Designing a minibinder for a bacterial DUF1934 protein

The target is a bacterial DUF1934 domain-containing protein.

Target sequence: MRRKKVLLSVTGIAQDINRQEEADEMRLVTTGELSGDTEQGPWHLRYTETQPDSATTDRITFTMDKGTVTMMREGEVSTSMIFSQGSRYEGSYETPWGALEMGVFPTQVRYRVDDEKGEVVLKYQLDIQGHYSSMREMRIRFARSRRS

Starting binder: MEKEIEILEKASQEPEFSPKELREILDILKELLKKAKDDKKIQKKIKKIQKKFLKNFVNYNIVGV

Structure prediction before any mutation:
């Protein structure tokens, strides 16, 4: 299995179900790593998030396999999510101050990946503690980088 | 203690805090929870407030997921 350096762009859109006029958009451009054994997967995309006013770094891994996308976050906030279209996933966010229960209901799960580039698109409803529901969209675009 | 909890409860309904401020607030709530370890009613109230601030912290510090 070979690890390939990629440049990636992550866009996240969140809109509270009860406040449709207040959509939040977040963007990240960073480098990461893509790995995988075949054209059909599994593919693994790894990158990090660092907060502007903190030395804390969260490590994110997306695994794309057989039409399902799995996300693992490890750091100050730790969680796992499984995006299988039409299937609700229940889990938790773990932090130094405690846990938050959450649920993910994907309405769209798509990806396309080859040795040079890829794209992941996730549309889902996110519930936190059974009350704080939002509609989420996430798009990751990445391309191989051979510069050092 | 009850005044501090009442102030924090009101503040938890307003998402005006930076990530640094949220970490400080969450640390304060953690210490209040230790001081209230013998009072389940107060523990439950503090935990409810904590979860509201924690939700805001998670939403603020995460891109997408």

No binder here has been made or tested; all structures and binding effects are computed predictions.

We begin with L54N, F57L and V65S. The binder's Leu54 and Phe57 lie against target Trp97, and its terminal Val65 touches target Phe62, Met71 and Met138. In this variant, predicted recognition of the target is far poorer, with no reliable placement. Polar side chains probably suit these hydrophobic surfaces badly. The start remains the working design.

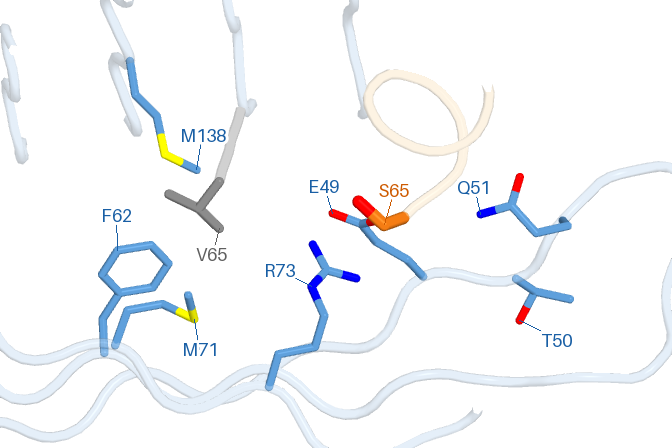
V65S near target Phe62, Met71 and Met138, with the old side chain gray, the new one orange and target residues blue. Only one of the repeated predictions is pictured each time, with dashes for its possible hydrogen bonds; the text follows the consensus of the predictions, so the two can differ.

Step 2 makes L26Q and K52W. Leu26, in the binder's second helix, touches target Trp97; Lys52 has no lasting partner. Upon these changes, the complex is predicted to form far less readily. No dependable structure emerges, but glutamine may cover the tryptophan ring poorly.

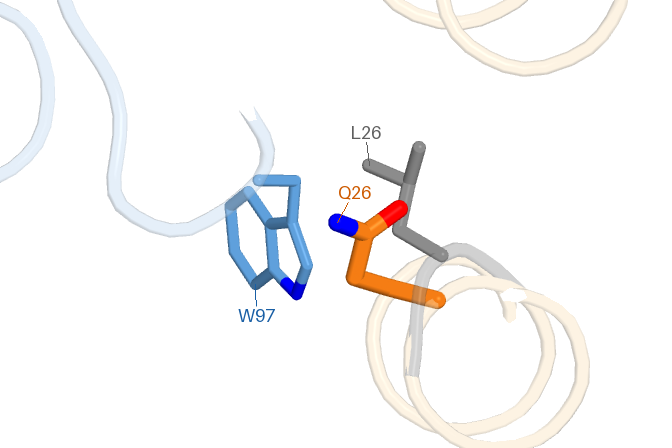
L26Q beside target Trp97.

Step 3 combines R23W, L26V and N59E. Arg23 forms salt bridges with target Asp53 and Glu76 and, like Leu26, touches Trp97; Asn59 hydrogen-bonds to target Arg136. Once these are introduced, the modelled interaction weakens sharply. The binder's position is uncertain, though tryptophan cannot replace arginine's charge pairing.

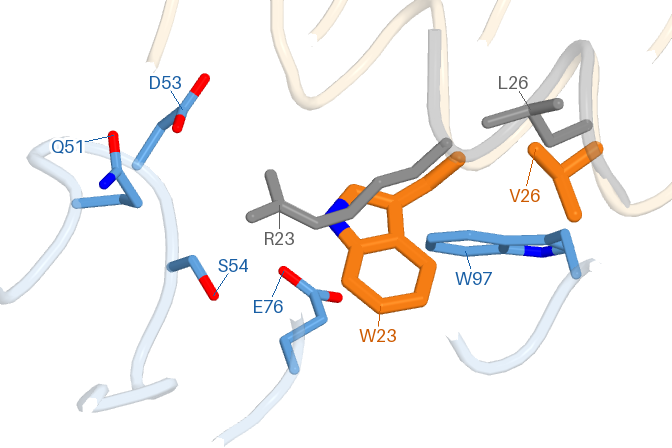
R23W and L26V near target Asp53, Glu76 and Trp97.

Step 4 makes Q50K, K55I and N61Y in the third helix. Gln50 bonds to the target's Trp97 backbone, Lys55 touches its Ile128 and Tyr132, and Asn61 meets its Gln51. After these changes, the binder is expected to gain affinity, and it becomes the working design. Lys50 keeps the backbone bond, Ile55 contacts target Leu100 and Ile128, and Tyr61 rests against target Gln51, Arg73 and Val77 while hydrogen-bonding to Glu76. Better hydrophobic coverage plausibly helps, though the credit cannot be divided.

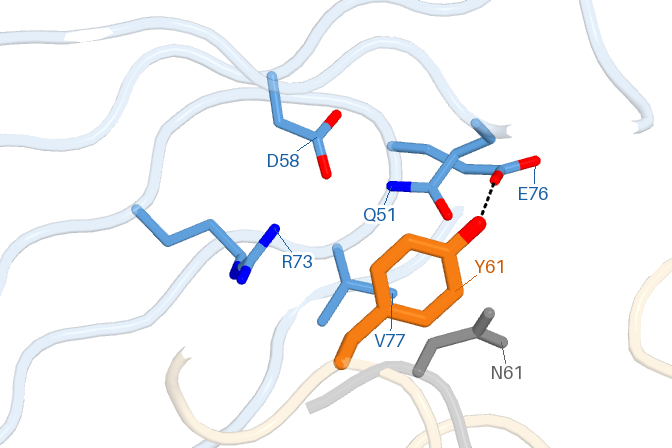
N61Y among target Gln51, Arg73, Glu76 and Val77.

Step 5 tries L54F and Y61F. Leu54 sits against target Thr95, Trp97 and Leu100, and Tyr61 bonds to target Glu76. Prediction places the variant far below the working design. Phe54 reaches further along the target loop, but Phe61 loses the hydrogen bond. The missing hydroxyl or an awkward fit at 54 could be responsible.

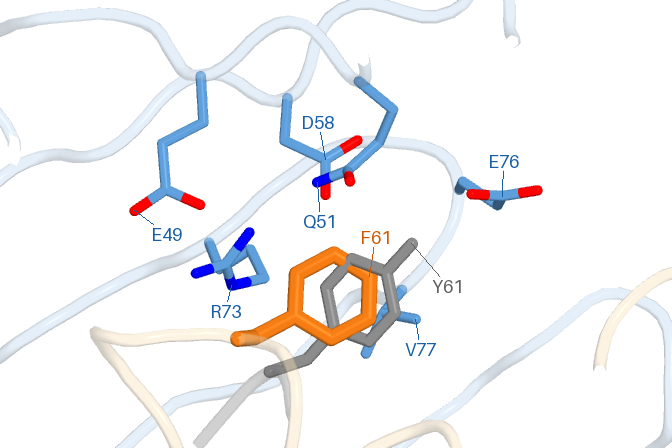
Y61F near target Gln51, Arg73 and Glu76.

Step 6 pairs L26I and L54I, replacing leucines that touch target Trp97. In this variant, computed recognition is much poorer. The isoleucines keep the same partners, but the binder shifts and its Lys50 loses the backbone bond. Branching close to the main chain may spoil the fit.

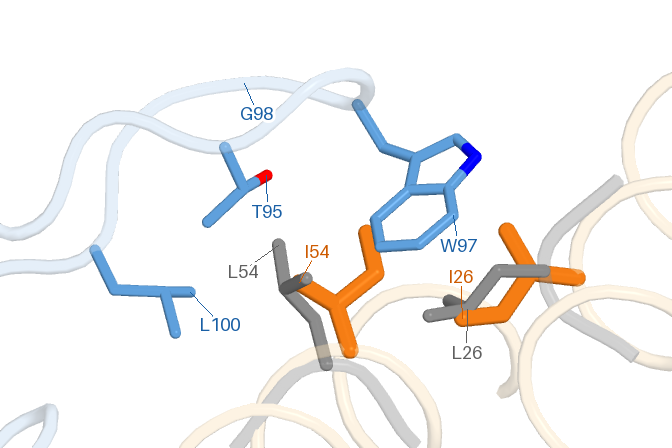
L54I and L26I around target Thr95, Trp97 and Leu100.

Step 7 makes K51T and V63R. Lys51 only grazes target Leu100 and Gln129, while Val63 now lies among target Phe62, Met71, Phe83, Tyr124 and Met138. Upon these changes, the complex is predicted to form more readily, and both enter the working design. Thr51 settles against target Gln129, Arg63 lies on target Met26, and the binder shifts so that Tyr61 hydrogen-bonds to target Asp58. Val65 occupies much of the hydrophobic patch, so the gain may reflect a better-seated tail.

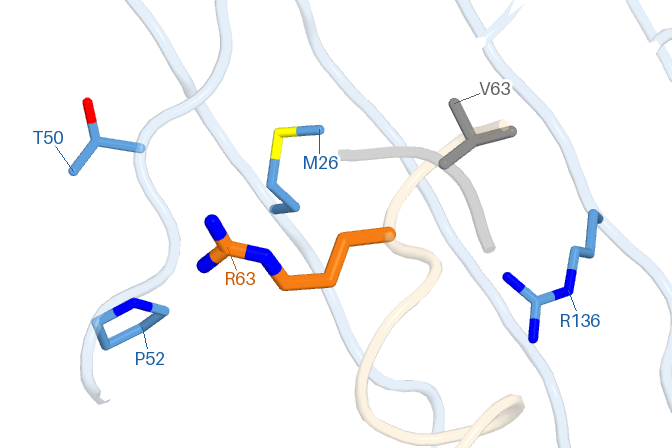
V63R near target Met26 and Arg136.

Step 8 tries L26V and L54F, again at the leucines against target Trp97. Once they are introduced, the predicted interaction weakens greatly. Both still touch that ring, but the binder's Arg23, Asp27 and Lys30 lose their bonds to target Asp53, Trp97 and Pro96, respectively. Altered side-chain sizes probably unsettle the second helix.

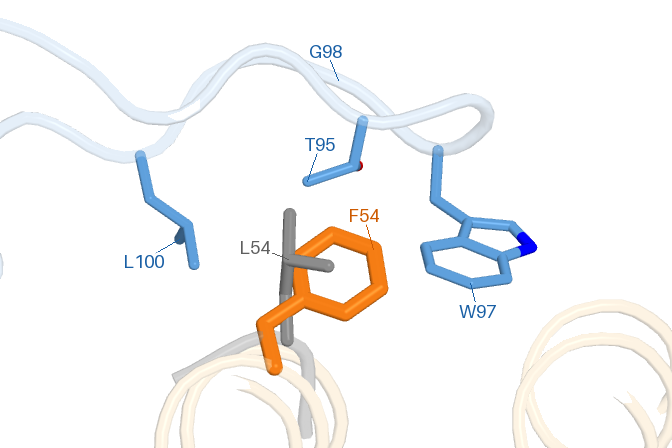
L54F beside target Trp97 and Leu100.

Step 9 combines L26I, K50L and Y61L. Leu26 touches target Trp97, Lys50 bonds to its backbone, and Tyr61 bonds to target Asp58 and the Glu76 backbone. After these changes, the binder is expected to lose much affinity. Ile26 keeps its contact, but Leu50 has no steady partner and Leu61 gives up tyrosine's bonds. Leucine's lack of a polar tip likely matters.

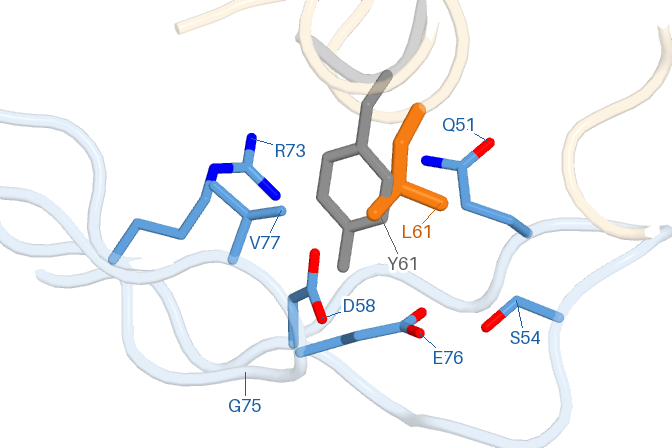
Y61L near target Gln51, Asp58 and Val77.

Step 10 makes L26V, K50R and R63E. Leu26 and Lys50 engage target Trp97, and Arg63 rests on target Met26. The variant is computed to fall far below the working design. Val26 and Arg50 keep their contacts, while Glu63 only brushes target Met26 and Arg136. Reversing that charge or shortening residue 26 may be costly.

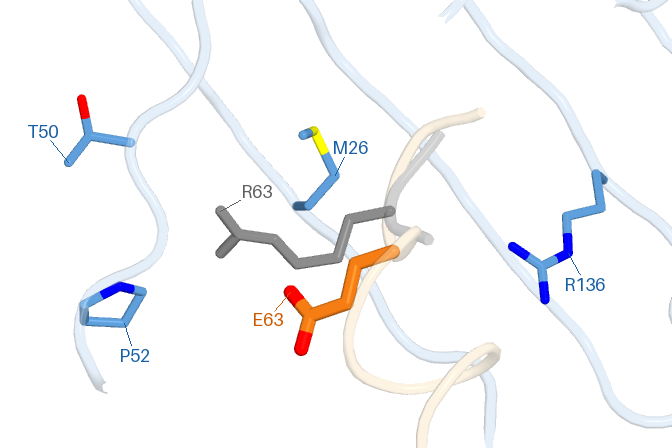
R63E near target Met26 and Arg136.

Step 11 tries L54F, N59L and Y61V. Leu54 touches the target's Trp97 loop, Asn59 now bonds to its Ser133, and Tyr61 spans its Gln51, Asp58, Glu76 and Val77. In this variant, predicted recognition is far poorer. Phe54 extends to target Gln129 and Leu59 meets target Ile128 and Tyr132, but the binder's Ile55 loses Leu100 and Ile128. Val61 reaches only target Arg73, apparently too small to stand in for tyrosine.

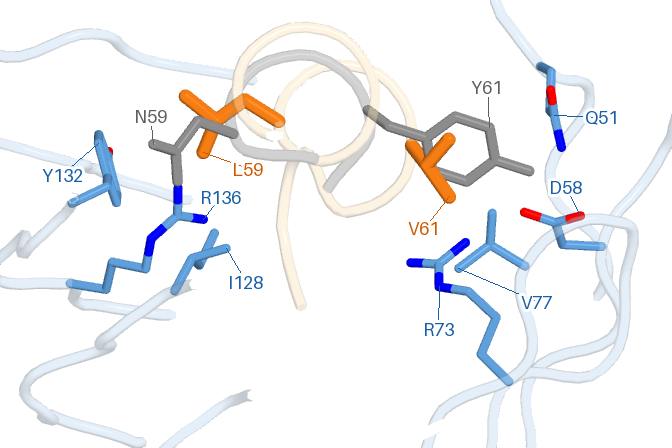
Y61V and N59L with target Arg73, Ile128 and Tyr132.

Step 12 combines L26W, D27M and T51K. Leu26 touches target Trp97, Asp27 hydrogen-bonds to it, and Thr51 meets target Gln129. Upon these changes, the modelled complex forms far less readily. Trp26 keeps contact, Met27 finds no stable partner, and Lys51 hardly reaches the target. The binder's Lys30 also releases target Pro96, so lost polar anchoring is a likely cause.

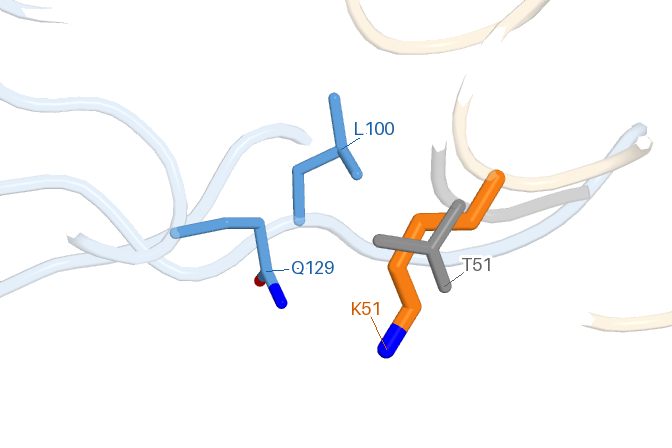
T51K near target Leu100 and Gln129.

Step 13 makes R23Q, I55A and N59F. Arg23 pairs with target Asp53 and Glu76, Ile55 covers target Leu100 and Ile128, and Asn59 bonds to target Ser133. Once these are introduced, the predicted interaction weakens severely, leaving no trustworthy arrangement. Removing charge and hydrophobic bulk together probably costs too much.

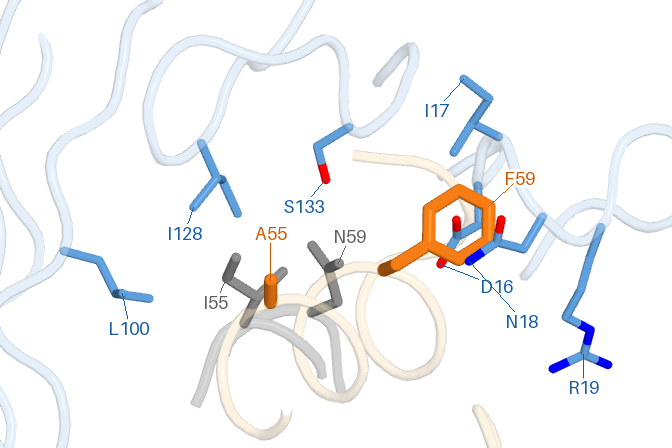
N59F and I55A near target Leu100, Ile128 and Ser133.

Step 14 pairs K20N and L26W. Lys20 skims target Asp53, and Leu26 touches target Trp97. After these changes, a large loss of affinity is expected. Asn20 bonds to the Asp53 backbone and Trp26 still meets Trp97, but the binder's Arg23, Asp27 and Lys30 lose the same bonds as in step 8. The bulky ring may displace their helix.

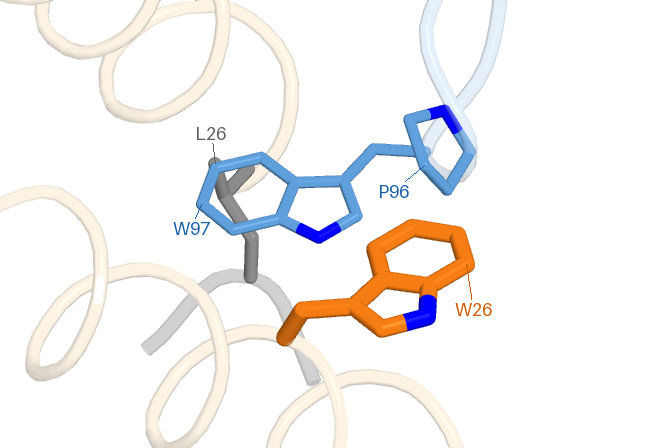
L26W beside target Pro96 and Trp97.

Step 15 tries K30Y and I62P. Lys30 bonds to the target's Pro96 backbone and touches Trp97; Ile62 contacts target Arg73 and Tyr93 and bonds through its backbone to Arg136. Prediction places this variant below the working design. Tyr30 keeps only Trp97 and Pro62 only Tyr93, while the binder's Tyr61 trades its bond to target Asp58 for one to Glu76. The lost hydrogen bonds may explain the decline.

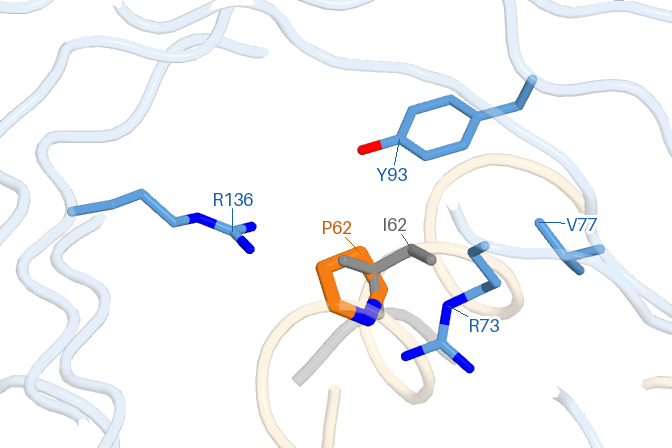
I62P near target Arg73, Tyr93 and Arg136.

Step 16 combines K50Y, L54K and I62D. Lys50 and Leu54 engage the target's Trp97 loop, and Ile62 lies against its Arg73 and Tyr93. In this variant, computed recognition is much poorer. Tyr50 touches Trp97, Lys54 takes over the backbone bond, and Asp62 forms a salt bridge with Arg73 and a hydrogen bond with Tyr93. These bonds may not repay the cost of putting charges against hydrophobic surface.

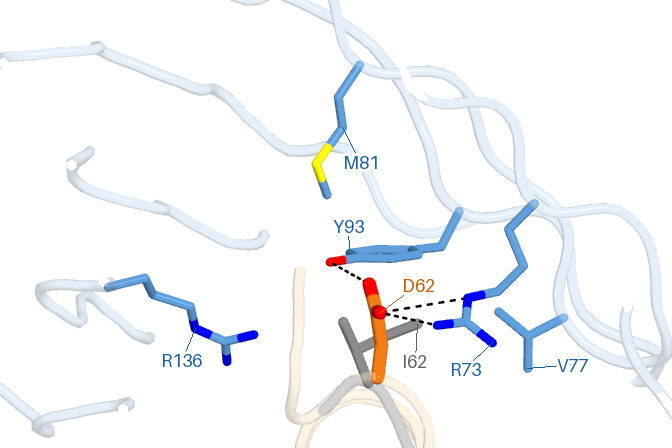
I62D with target Arg73, Tyr93 and Arg136.

Step 17 makes L26I and I62V. Leu26 touches target Trp97, and Ile62 touches target Arg73 and Tyr93. Upon these changes, the complex is predicted to form far less readily. Both replacements keep their partners, although the binder's Lys30 loses its bond to target Pro96. The contacts do not fully explain so large a drop.

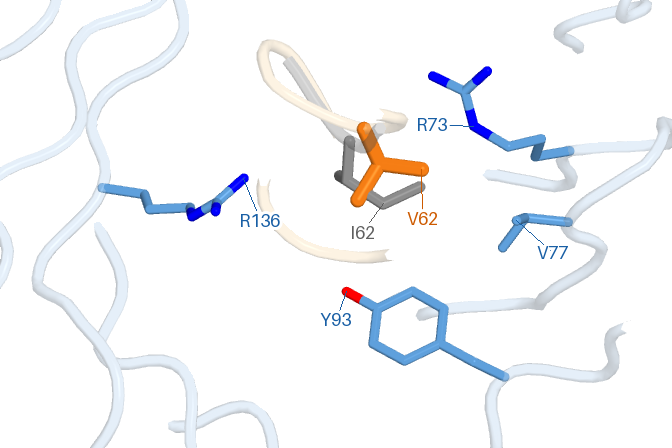
I62V near target Arg73 and Tyr93.

The best design therefore comes from step 7. It carries Q50K, K51T, K55I, N61Y and V63R, has a confidently modelled interface, and is predicted to bind far better than the start.

Final binder: MEKEIEILEKASQEPEFSPKELREILDILKELLKKAKDDKKIQKKIKKIKTKFLINFVNYYIRGV

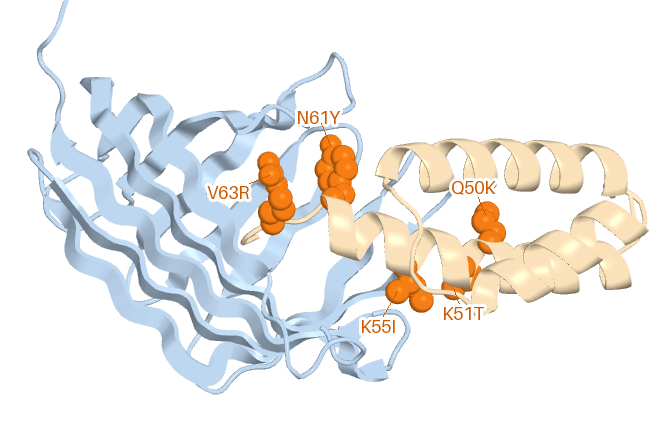
The final complex, with the target pale blue, the binder pale orange and changed side chains as orange spheres.

The predictions favor a binder that surrounds target Trp97 with Leu26, Leu54 and Phe57, and secures that loop with hydrogen bonds from Asp27, Lys30 and Lys50. They favor Arg23 opposite the target's acidic Asp53 and Glu76, hydrophobic Ile55 and Val58 over its Leu100, and Tyr61, whose ring and hydroxyl serve the surface around its Asp58 and Val77. In the binder's tail, they favor Ile62 against target Tyr93, Arg63 on target Met26, and Val65 in the patch around target Met71 and Met138.

They disfavor reshaping leucines 26 and 54, even conservatively, removing the charge at 23, or replacing Tyr61 with a purely hydrophobic residue. Since changes always came in groups, these preferences are inferences, strongest where the same position recurs.